Student: Which surface of the target does this antibody cover?

Tutor: A patch of helices and adjoining loops, mixing charged and nonpolar side chains, on a MoaD/ThiS family protein from a Chloroflexota bacterium. None of these antibodies has been made or assayed; their structures and binding effects are predictions.

Student: The target sequence is: MITVLIPQPLRTLTNGESVLTAEGHNIRAVIRDLAPRYPELTDRLVDGSKIGRGISLAINGDVVSTGLITRVPEGAEIAIVPQISGGSRDYRPAVSTAIEAVKPCR

The starting Fv, numbered sequentially along each chain, is: VH: QVQLVQSGAEVKKPGASVKVSCKAFGYDSNLRLIHWVRQAPGQGLEWVGWINTDLDVTRYAQKFQGRVTMTRDTSISTAYMELSRLRSDDTAVYYCARLPRDLPGALLSWGQGTMVTVSS VL: DIQMTQSPSSVSASVGDRVTIACQASQYIKDYLNWYQQRPGKAPQLLIYKASNLHSGVPSRFSGSGSGTDFTLTINSLQPEDFATYYCQQSVYVDATFGGGTKLEIK

How does a mutant with heavy-chain p.Asn52Gln, p.Leu55Tyr and p.Arg101Ser fare?

Tutor: It badly underperforms the starting design in silico. Originally, heavy-chain Asn52 grazes target Thr42 and Asp43, while heavy-chain Leu55 rests against target Ile31, Arg32 and Val46. Heavy-chain Arg101 forms a salt bridge with target Asp47. The mutant has no reliable pose, and the blame cannot be divided among its changes.

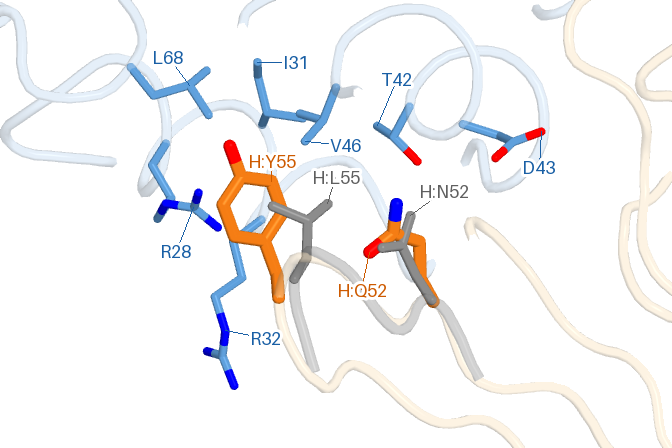
Heavy-chain p.Leu55Tyr and p.Asn52Gln are overlaid on the earlier pose near target Ile31, Arg32, Asp43 and Val46, with old side chains gray, new ones orange and target residues blue. Throughout, dashed lines are the polar contacts of just the one model drawn; some don't hold up in repeat predictions, and the text doesn't count them.

Student: What about heavy-chain p.Leu55Ala alone?

Tutor: That is predicted to be very harmful. No convincing complex emerges. Alanine can still offer this CDR-H2 position's backbone hydrogen bond to target Arg32, so the likely loss is leucine's nonpolar bulk against target Ile31 and Val46.

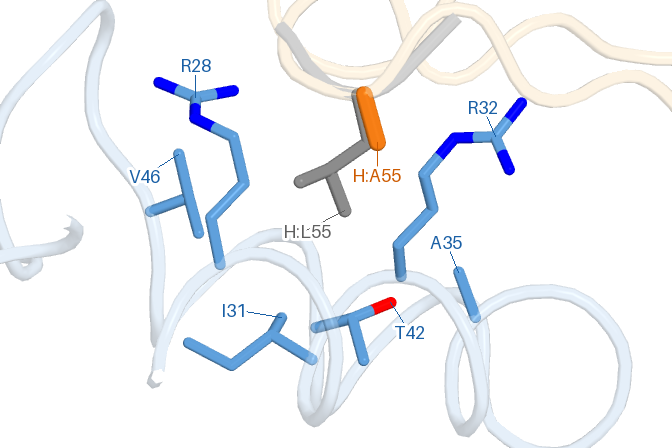
Heavy-chain p.Leu55Ala is placed on the earlier pose beside target Ile31, Arg32 and Val46.

Student: And heavy-chain p.Arg32Gly and p.Asp56Gly with light-chain p.Tyr32Asn?

Tutor: This mutant underperforms by a wide margin in silico. In the current lead, heavy-chain Arg32 pairs with target Asp43, the backbone of heavy-chain Asp56 bonds to target Arg32, and light-chain Tyr32 touches target Thr12. The mutant cannot be placed with confidence. Lost side chains and loops loosened by glycine could both contribute.

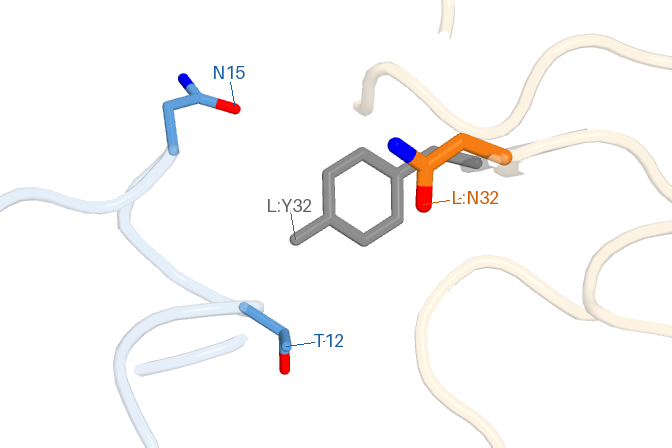
Light-chain p.Tyr32Asn appears with target Thr12 and Asn15.

Student: What does heavy-chain p.Trp50Arg do?

Tutor: It is predicted to be harmful. The CDR-H2 tryptophan lies against target Pro36 and Pro39, whereas arginine makes a salt bridge with target Asp43 in a different pose. Aromatic faces suit proline rings, and the new charge pair apparently cannot replace that fit.

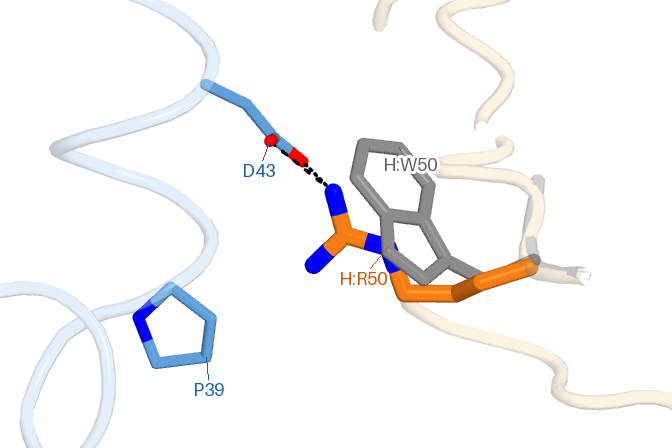
Heavy-chain p.Trp50Arg is shown near target Pro39 and Asp43, with the old binder overlaid on the new pose.

Student: How about light-chain p.Val92His?

Tutor: It outperforms the starting design in silico and becomes the current lead. Valine in CDR-L3 simply leans on target Asn15. Histidine keeps that contact and adds hydrogen bonds from both its side chain and its backbone, so a polar ring seems a better partner for this amide. Light-chain Tyr32 also gains a hydrogen bond to the backbone of target Thr12.

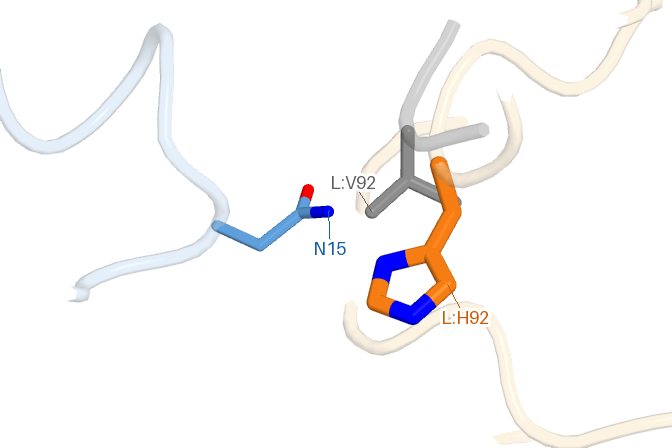
Light-chain p.Val92His is drawn beside target Asn15.

Student: With that histidine kept, what follows from heavy-chain p.Leu55Asp?

Tutor: A large predicted harm. Leucine here nestles among target Arg28, Ile31, Arg32 and Val46, but aspartate yields no dependable pose. Despite the nearby arginines, this spot probably needs nonpolar packing, and stripping water from a carboxylate is costly.

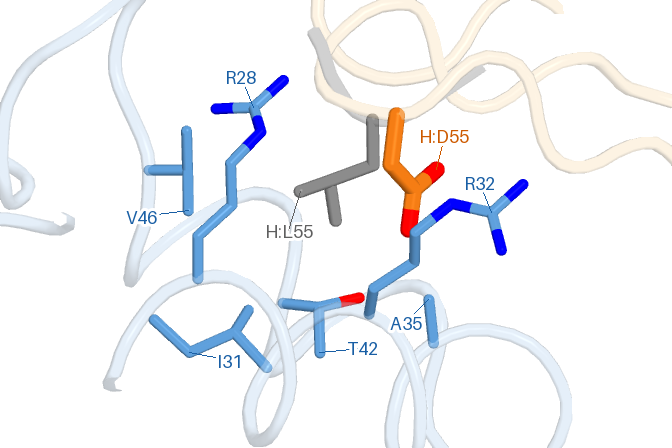
Heavy-chain p.Leu55Asp is superimposed on the earlier pose among target Arg28, Ile31, Arg32 and Val46.

Student: What if heavy-chain p.Asp54Val and p.Leu99Arg come with light-chain p.His92Lys?

Tutor: Together they greatly underperform the current lead in silico. Heavy-chain Val54 still touches target Val46 and Gly48 but lacks aspartate's hydrogen bonds to target Arg28 and Gly48. Light-chain Lys92 retains only the backbone bond to target Asn15. Heavy-chain Arg99 keeps leucine's contact with target Glu40 and adds a salt bridge to target Asp43. The lost bonds may outweigh that gain, though no change is isolated.

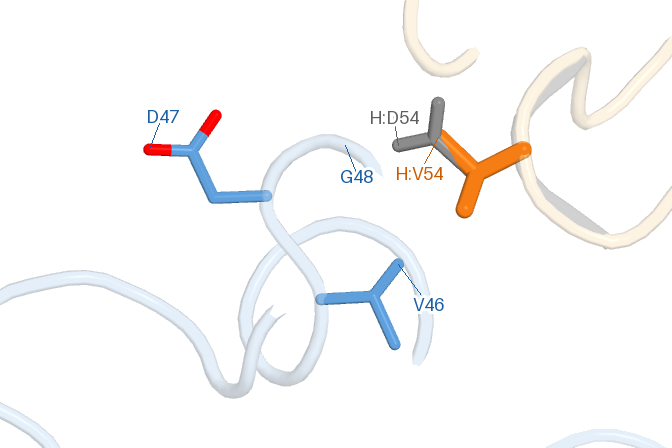
Heavy-chain p.Asp54Val appears against target Val46, Asp47 and Gly48.

Student: And heavy-chain p.Leu108Asp?

Tutor: It is predicted to be harmless, with no clear benefit, and is not kept. Neither residue at this CDR-H3 position makes lasting contact with the target, which may be why the charge is tolerated.

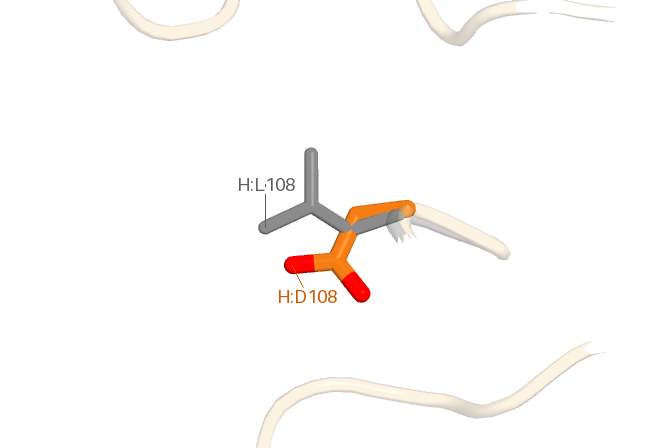
Heavy-chain p.Leu108Asp is shown with no target residue near enough to draw.

Student: How does light-chain p.Val94Ile compare?

Tutor: It underperforms in silico. This CDR-L3 valine fits against target Arg37 and Pro39, while isoleucine keeps only the proline contact. Nearby, light-chain His92 loses its packing and side-chain hydrogen bond with target Asn15, suggesting that the extra carbon nudges the loop.

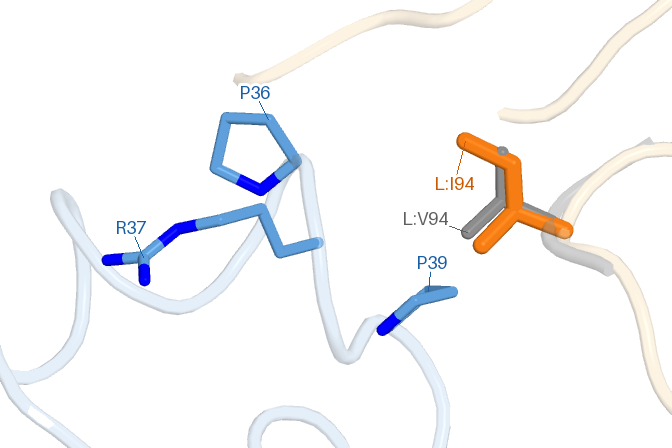
Light-chain p.Val94Ile is drawn with target Pro36, Arg37 and Pro39.

Student: What happens with heavy-chain p.Asp54Glu?

Tutor: The change is predicted to be severely harmful. Glutamate preserves the backbone bond to target Arg28 and the packing against target Val46 and Gly48, and its charge is no longer close to target Asp47. However, the hydrogen bond to the backbone of target Gly48 disappears. The longer side chain may overshoot that partner.

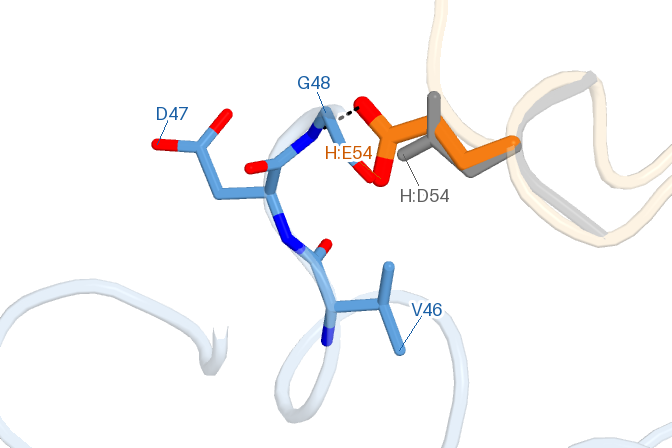
Heavy-chain p.Asp54Glu sits beside target Val46, Asp47 and Gly48.

Student: And heavy-chain p.Leu99His?

Tutor: In silico it roughly ties the current lead, which stays. This CDR-H3 position trades contact with target Glu40 for target Asp43. Heavy-chain Pro104 gains packing against target Leu13 and Glu40, but light-chain His92 loses a hydrogen bond to target Asn15. These shifts plausibly cancel.

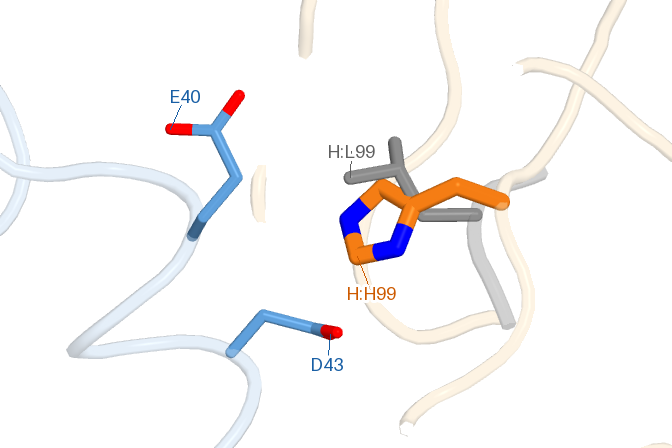
Heavy-chain p.Leu99His appears with target Glu40 and Asp43.

Student: What is the effect of heavy-chain p.Arg32Phe?

Tutor: The mutant underperforms heavily in silico. The CDR-H1 arginine both lies against target Asp43 and pairs with its charge. Phenylalanine offers bulk without charge and gives no trustworthy pose, so the salt bridge probably matters.

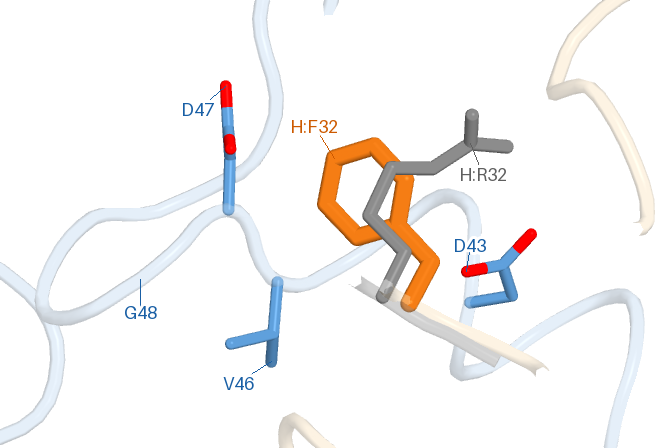
Heavy-chain p.Arg32Phe is overlaid on the earlier pose near target Asp43, Val46 and Asp47.

Student: How about heavy-chain p.Arg101Lys with light-chain p.His92Val and p.Ala96Trp?

Tutor: That set is predicted to be very harmful. Heavy-chain Lys101 makes no stable contact, giving up arginine's salt bridge to target Asp47. Light-chain Val92 forfeits the hydrogen bonds to target Asn15, and light-chain Trp96 just brushes target Glu40, where alanine has no steady partner. Heavy-chain Arg32 also loses packing against target Asp43, and light-chain Tyr32 its bond to target Thr12. Any of these could contribute.

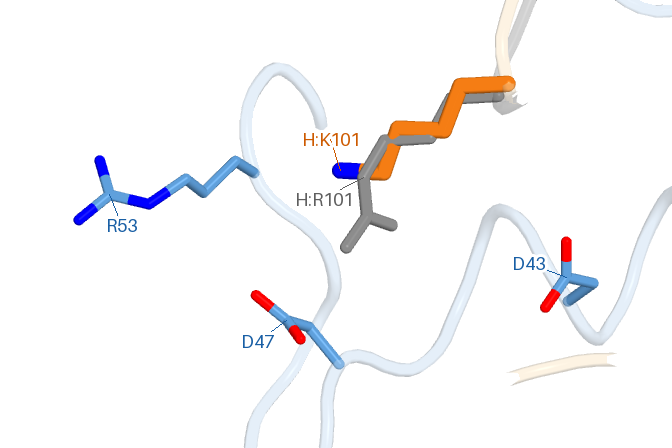
Heavy-chain p.Arg101Lys is shown with target Asp43, Asp47 and Arg53.

Student: And heavy-chain p.Asp54Asn and p.Leu99Tyr with light-chain p.Ala96Trp?

Tutor: This mutant outperforms the current lead in silico, and all three changes carry forward. Heavy-chain Asn54 has aspartate's length and keeps the bond to the backbone of target Gly48, without placing a negative charge beside target Asp47. Heavy-chain Tyr99 retains contact with target Glu40 and adds packing and a hydrogen bond with target Asp43. Light-chain Trp96 again only skims target Glu40.

Elsewhere, the backbone of heavy-chain Arg101 bonds to target Arg44 and heavy-chain Pro104 meets target Leu13 and Glu40, while heavy-chain positions 54 and 55 lose contact with target Arg28. Reduced repulsion and the tyrosine's bond are plausible explanations, but no single change can claim the gain.

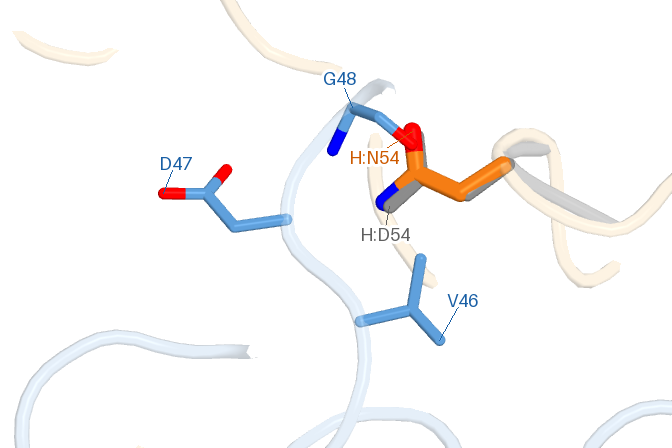
Heavy-chain p.Asp54Asn is drawn next to target Val46, Asp47 and Gly48.

Student: What does heavy-chain p.Pro100Ser do?

Tutor: It is predicted to be helpful and joins the current lead. Neither proline nor serine steadily touches the target, so the effect looks indirect. Heavy-chain Arg101 gains a salt bridge to target Asp43, and heavy-chain Trp50 reaches target Ala35. Meanwhile, heavy-chain Pro104 leaves target Glu40, light-chain Tyr32 loses its bond to target Thr12, and light-chain His92 loses its backbone bond to target Asn15. Removing proline's constraint may let CDR-H3 settle more favorably.

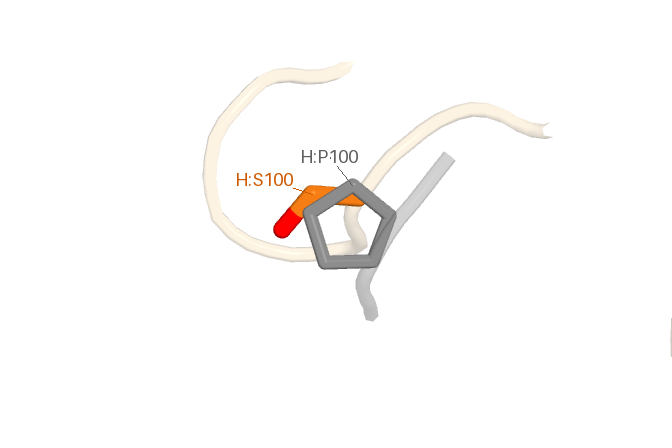
Heavy-chain p.Pro100Ser appears with no target residue close enough to include.

Student: Which design comes out best overall?

Tutor: The one combining heavy-chain p.Asp54Asn, p.Leu99Tyr and p.Pro100Ser with light-chain p.Val92His and p.Ala96Trp. It far outperforms the start in silico, and its interface is confidently predicted.

Its sequence is: VH: QVQLVQSGAEVKKPGASVKVSCKAFGYDSNLRLIHWVRQAPGQGLEWVGWINTNLDVTRYAQKFQGRVTMTRDTSISTAYMELSRLRSDDTAVYYCARYSRDLPGALLSWGQGTMVTVSS VL: DIQMTQSPSSVSASVGDRVTIACQASQYIKDYLNWYQQRPGKAPQLLIYKASNLHSGVPSRFSGSGSGTDFTLTINSLQPEDFATYYCQQSHYVDWTFGGGTKLEIK

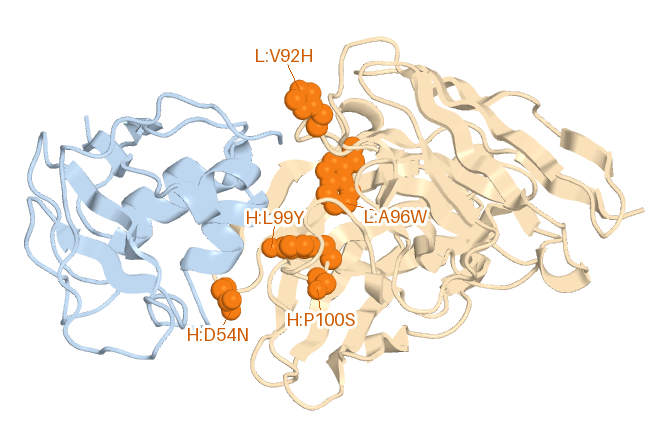
The whole final complex shows the target in pale blue and the binder in pale orange, with side chains that differ from the start as orange spheres.

Student: So what does this target want from a binder?

Tutor: The predictions favor fitted nonpolar contacts: heavy-chain Leu55 against target Ile31, Arg32 and Val46, heavy-chain Trp50 across target Pro36 and Pro39, and a compact light-chain Val94 beside target Arg37 and Pro39. Around target Asp43 they favor positive charges and hydrogen-bond donors, supplied by heavy-chain Arg32, Arg101 and Tyr99.

At heavy-chain position 54, they point to a short polar side chain that bonds to the backbone of target Gly48, perhaps best uncharged. They also prefer serine to proline at heavy-chain 100 and histidine to valine at light-chain 92, although that histidine's contacts with target Asn15 do not persist in the final model.

They argue against shrinking or charging heavy-chain Leu55, swapping heavy-chain Trp50 for arginine, removing the charge of heavy-chain Arg32, and lengthening heavy-chain 54 or light-chain 94 by even one carbon.